Designing a small helical binder for Hikeshi

Human Hikeshi (HIKESHI) is a protein that carries Hsp70 chaperones into the nucleus during heat stress. The site of interest spans several strands and their neighboring loops, with a mix of charged, polar and hydrophobic side chains.

The target sequence is: MFGCLVAGRLVQTAAQQVAEDKFVFDLPDYESINHVVVFMLGTIPFPEGMGGSVYFSYPDSNGMPVWQLLGFVTNGKPSAIFKISGLKSGEGSQHPFGAMNIVRTPSVAQIGISVELLDSMAQQTPVGNAAVSSVDSFTQFTQKMLDNFYNFASSFAVSQAQMTPSPSEMFIPANVVLKWYENFQRRLAQNPLFW

The starting design is an 83-residue minibinder: SPIQEEFEKLMEEARELWQEAIELYEKGDKEEALRLFRKAAELYLKAAELAIKNNDPESYKRAIEYAEFAQKYAELIQRELEK

Structure prediction before any mutation:
């Protein structure tokens, strides 16, 4: 369904489904995180006319959750990079995750993904510094990493003609993300500028 | 060519075993999933040997990567079963 990547950490591919249309990743030690990548992992697209609103949640000085809209992922843009380093002292936004943030883990932040109507998403404004431009060297490297991952994972996808039980579904083996991560890290360690 | 046709057949068969193994794993049949991942890895390695004979380094790299994935997944499942 979804994946969540933080530089220097293992990719998370097992989002906790907290509602029919809501998915959560836990981010321990969130104060050390500068950027987060959210991407669509599986072959199942959003329903027609829908997409994913991506939120970041952290506890404030009183221990209350602060939710901020980072941006969106859609069938047309299935991966995105979000800068969260400036958001840890920022203001909250309206969000659909309600009481799900009552968990008492004060050092753990969350990435929340809510499947919503595209029209509803178009009326929302992400926090100003969350969206990352594709023009700087770090953004270009991260975008190339996302493209590399997406192309690798998609090469395992199978067409409707190759599937028996659900002709309209596409599959990616569950370990594709792990293999990609291990290969990418090995190549980066050998040559930090291979990209 | 006969070598390229055999390579493609091995890759397709391995992919089918891999897909079945994923379905079994998701249904909780971890022992059978482990067996199929190991068999898929075996077929991917045979395909890699054919890619060498065919002097096709891109196909070799792809087949080896898939074999490594199958072996890694088998190792993860084996650790779950031992727990």

All structures and outcomes here come from computation, and none has been measured in an experiment. Each candidate makes one or more swaps in the binder and is compared with the running best. At first that is the starting design, which has no reliable predicted placement on Hikeshi.

How do W18F and I22L, both in helix 1, affect the binder? The candidate probably matches the start, with an equally poor prediction. A smaller aromatic ring and a reshaped hydrophobic side chain leave its placement uncertain, and neither swap is kept.

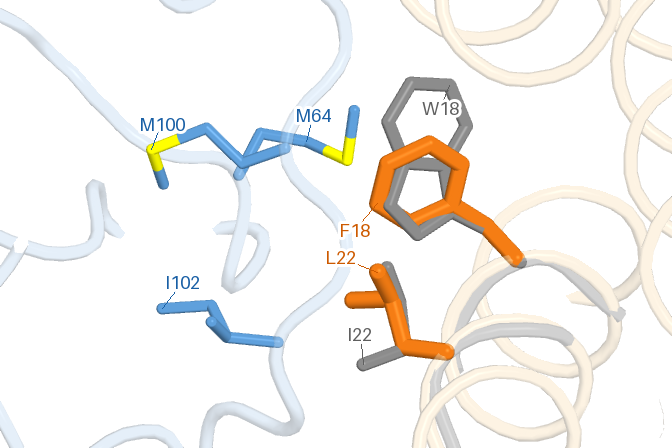
W18F and I22L near target M64, M100 and I102, with the old binder laid onto the new pose, old side chains gray, new ones orange and target residues blue. Here and below, any dashes link polar atoms that lie close in one sampled model; the discussion ignores those that don't recur across predictions.

Which way does affinity move with E65R in helix 3? It is predicted to stay put. Reversing this charge is not enough to settle the binder anywhere, so the start remains the running best.

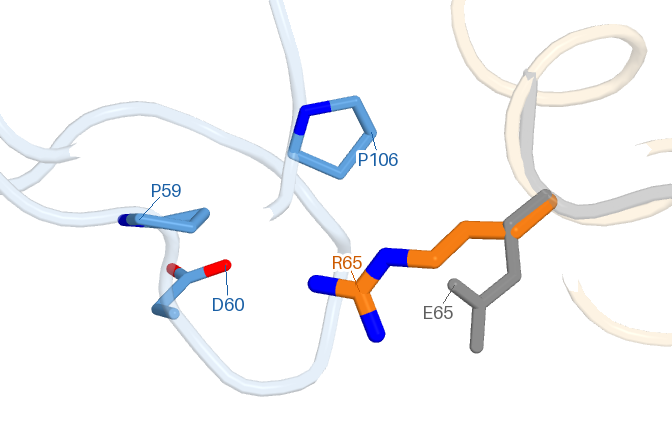
E65R, overlaid in the new pose, with target P59, D60 and P106.

Is F69W in helix 3 a help, a hindrance or neither? Neither, by prediction. The larger ring brings no dependable interface and is dropped.

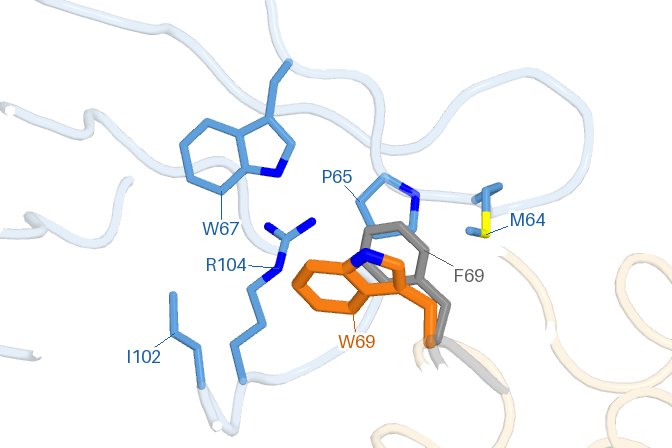
F69W, overlaid in the new pose, with target M64, P65, W67, I102 and R104.

Does pairing M11R with W18F retain, exceed or fall short of the running best's binding? It is predicted to exceed it by far. The binder now has a defined position, where R11 on helix 1 forms a salt bridge with target E20 and F18 just grazes the same residue. Charge pairing plausibly helps, though neither swap is tested alone. Both carry forward.

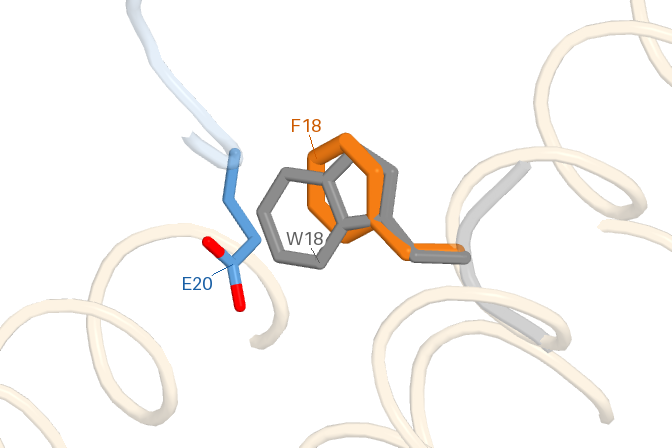
W18F, overlaid in the new pose, with target E20.

What verdict describes the predicted effect of I22L alone? Decline, and a large one. Binder I22 rests against target I44, and with leucine the placement becomes uncertain. Leucine is just as large but branches farther from the backbone, so shape seems to matter in this setting. I22 stays.

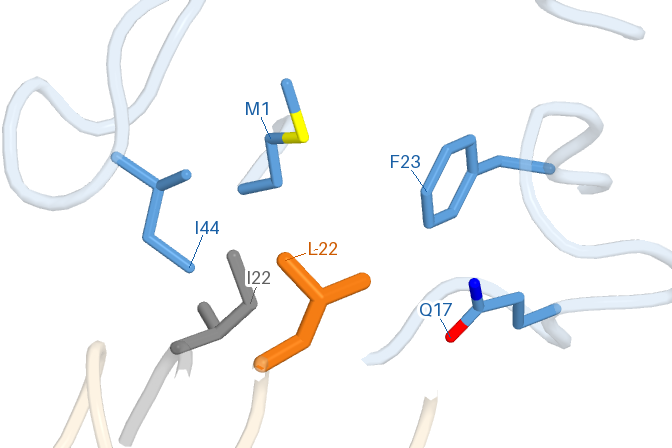
I22L with target M1, Q17, F23 and I44.

How does binding shift, if at all, with K72V in helix 3? The prediction shifts sharply downward. Binder K72 lies against target P47 and M50, while the valine version finds no convincing position. Lysine's long carbon chain may reach hydrophobic surface that valine cannot, and valine is also less suited to helices. K72 stays.

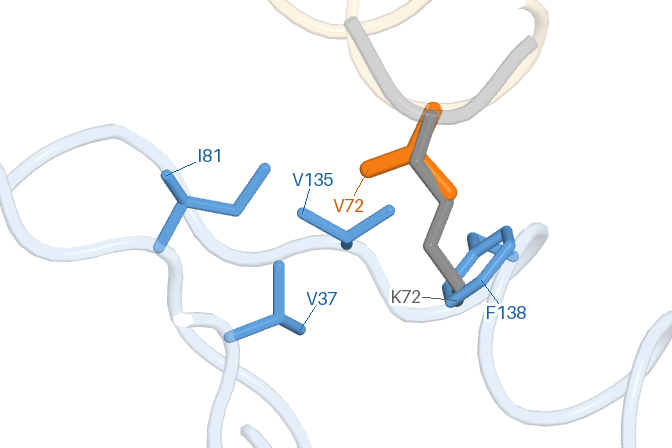
K72V, overlaid in the new pose, with target V37, I81, V135 and F138.

How does a candidate with Q19Y and E65R compare with the running best? It is predicted to outperform it. Binder position 19 trades a hydrogen bond to target Q17 for packing against Q17 and E20. Position 65, previously without a steady partner, gains a salt bridge to target D21 and a hydrogen bond to the backbone of target V115.

Elsewhere, binder F18 and Y25 settle against target E20 and T43 respectively, while binder Y73 loses its contact with target M1 and its hydrogen bond to the P45 backbone. E65R made no difference earlier, so any benefit from it presumably needs a binder already facing the acidic patch. Both swaps are kept.

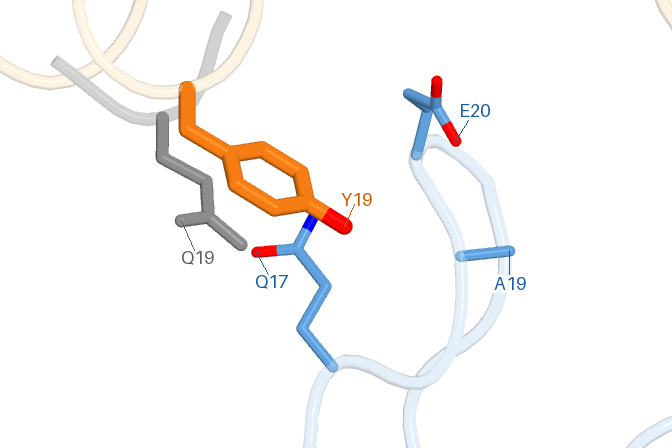
Q19Y with target Q17, A19 and E20.

Which way does affinity move with R11M, I22L and E58W? Far downward, in the prediction. In the running best, R11 pairs with target E20, I22 touches target M1, and E58 on helix 3 has no lasting contact. The candidate has no clear placement, so the blame cannot be divided, and it is set aside.

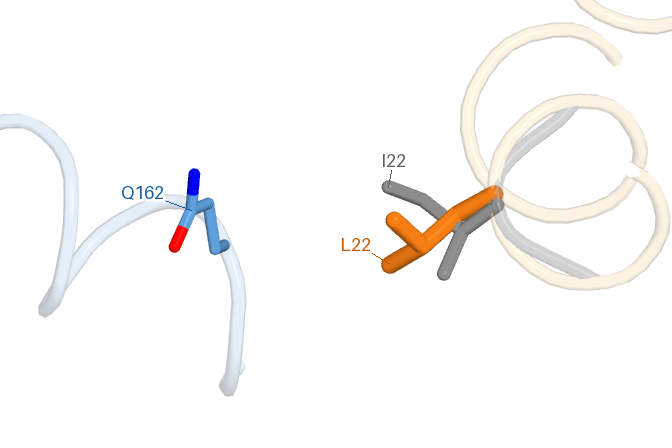
I22L, overlaid in the new pose, with target Q162.

Are R15E, Y19K and Y73F together a help, a hindrance or neither? A large predicted hindrance, leaving no trustworthy interface. Binder R15 forms a salt bridge with target E20, which glutamate would likely repel. The swaps also remove the ring lying on target Q17 and E20, and the hydroxyl from the tyrosine beside target I44 and P47. Any of these could matter, and none is kept.

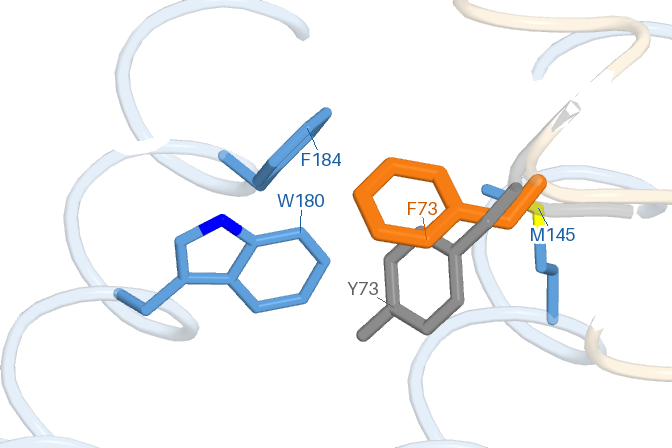
Y73F, overlaid in the new pose, with target M145, W180 and F184.

Does K72Q with Y73W retain, exceed or fall short of the running best's binding? It is expected to fall far short. Binder K72 and Y73 together cover target I44, P47 and M50, and the candidate loses its defined position. A shorter chain beside a bulkier ring may fit this patch poorly. Both swaps are dropped.

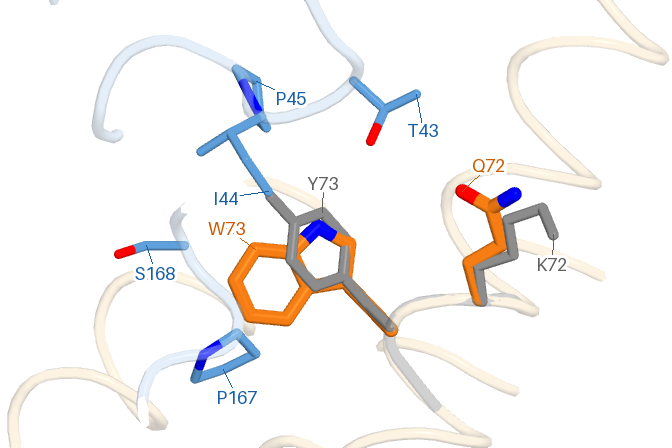
K72Q and Y73W, overlaid in the new pose, with target T43, I44, P45, P167 and S168.

What is predicted for R11M, I22L and R65L? Decline, by a wide margin. The arginines that pair with target E20 and D21 both become hydrophobic, and the side chain touching target M1 changes shape. No reliable placement remains, plausibly in part because of the lost charges. The running best stands.

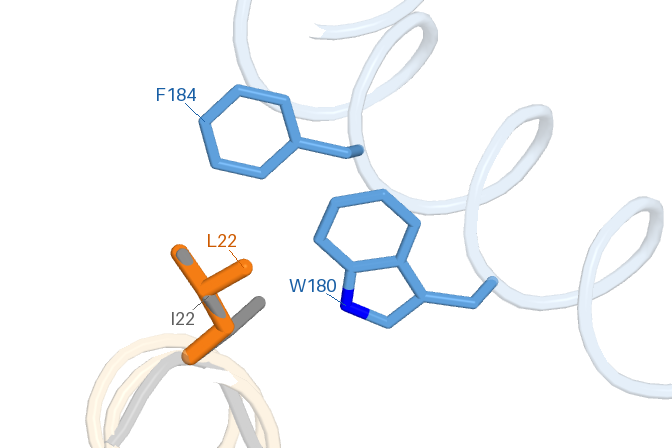
I22L, overlaid in the new pose, with target W180 and F184.

How does binding shift, if at all, with R11M, I22L and Y44H? It is predicted to shift upward. Binder M11 gives up the salt bridge to target E20, and L22 touches target I44 instead of M1. On helix 2, H44 keeps the tyrosine's hydrogen bond to target E20 without pressing against it.

Binder Y73 regains its hydrogen bond to the target P45 backbone, while binder Y25 and E26 lose some contacts around target G42 and T43. These exchanges do not clearly explain the gain. Since R11M and I22L fare badly with other partners, the smaller histidine may help accommodate them. All three carry forward.

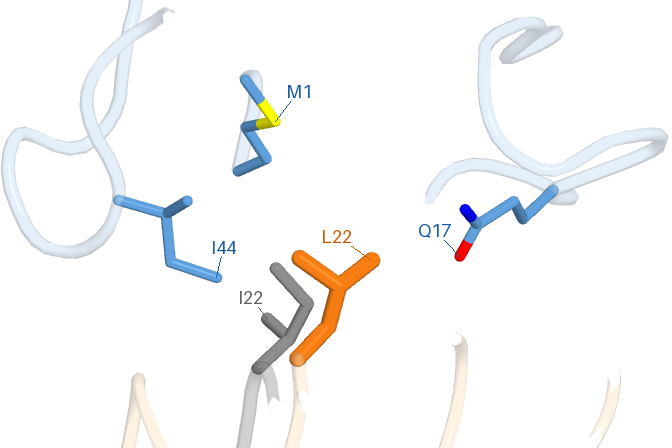
I22L with target M1, Q17 and I44.

How do H44Y and E68F affect the binder? It is predicted to underperform the running best badly. Binder H44 hydrogen-bonds to target E20, E68 on helix 3 has no steady partner, and changing both leaves the placement unresolved. That fits a role for histidine, although the new phenylalanine could also be responsible. Neither swap is kept.

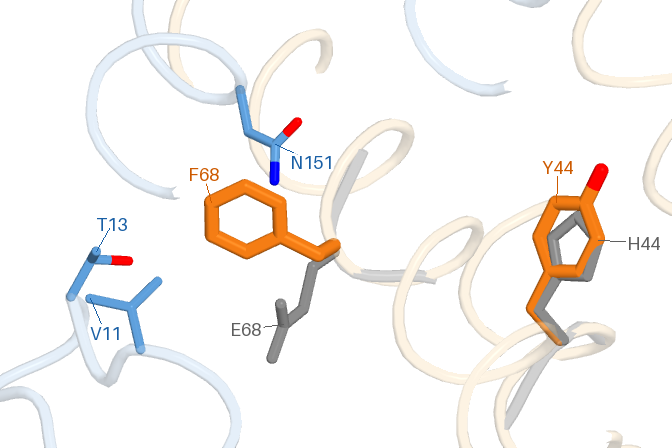
H44Y and E68F, overlaid in the new pose, with target V11, T13 and N151.

Which way does affinity move with M11R and H44Y? Steeply downward, as computed. Yet binder R11 recovers its salt bridge to target E20, and Y44 both hydrogen-bonds to and leans on that glutamate, while binder E26 stops packing against target T43. The contacts do not explain so large a drop. Perhaps binder L22 and Y44 suit each other poorly. The candidate is set aside.

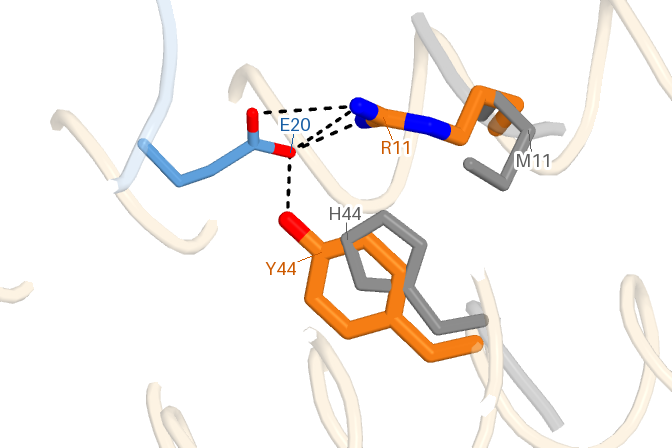
M11R and H44Y with target E20.

What is the verdict on Y25I with Y66I: help, hindrance or neither? A severe hindrance, by prediction. Binder Y25 on helix 1 covers target I44 and P45, while Y66 on helix 3 lies against target E20 and D21 and hydrogen-bonds to D21. Isoleucine has neither ring nor hydroxyl, which may be why no dependable interface forms. Both tyrosines stay.

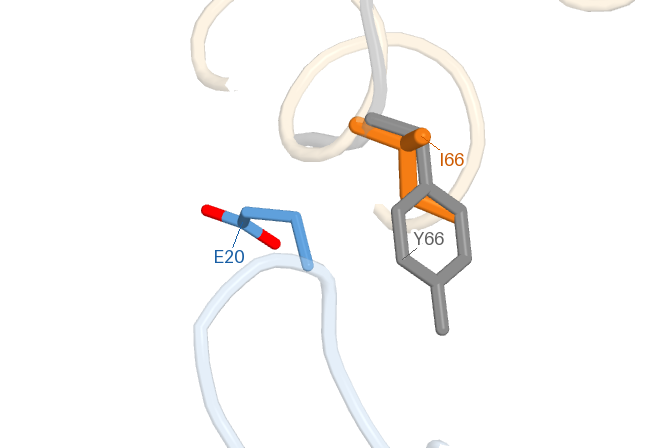
Y66I, overlaid in the new pose, with target E20.

The best design overall carries W18F, Q19Y, I22L, Y44H and E65R, with position 11 back at its original methionine. It is predicted to bind far better than the start, through a confidently modelled interface.

Its sequence is: SPIQEEFEKLMEEARELFYEALELYEKGDKEEALRLFRKAAELHLKAAELAIKNNDPESYKRAIRYAEFAQKYAELIQRELEK

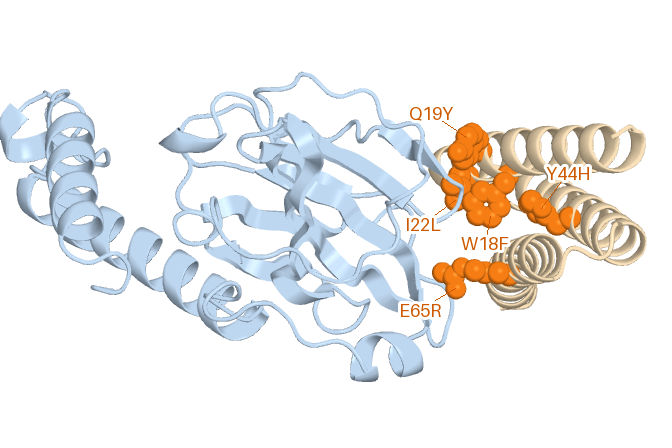
The final complex, with the target pale blue, the binder pale orange and side chains that differ from the start as orange spheres.

So what does Hikeshi want from a binder? Around the acidic target residues E20 and D21, the predictions favor aromatic rings, hydrogen-bond donors and well-placed positive charge. Binder R15, F18 and Y19 pack against E20, binder H44 hydrogen-bonds to it, and binder R65 and Y66 engage D21, although R65 also sits near the like charge of target K22.

Along the target stretch from T43 to M50, they favor broad or long side chains. Binder L22, Y25 and Y73 cover target I44, binder K72 lies across target P47 and M50, and binder F69 spans this patch and the acidic one. At the edges, binder E26 hydrogen-bonds to target T43, and binder R79 pairs with target E48.

The predictions disfavor valine at binder position 72, along with combinations that put an acid at 15, enlarge 73 while shortening 72, or strip the rings from 25 and 66. They favor L22 only in the company of H44, and an added salt bridge is no guarantee of better predicted binding.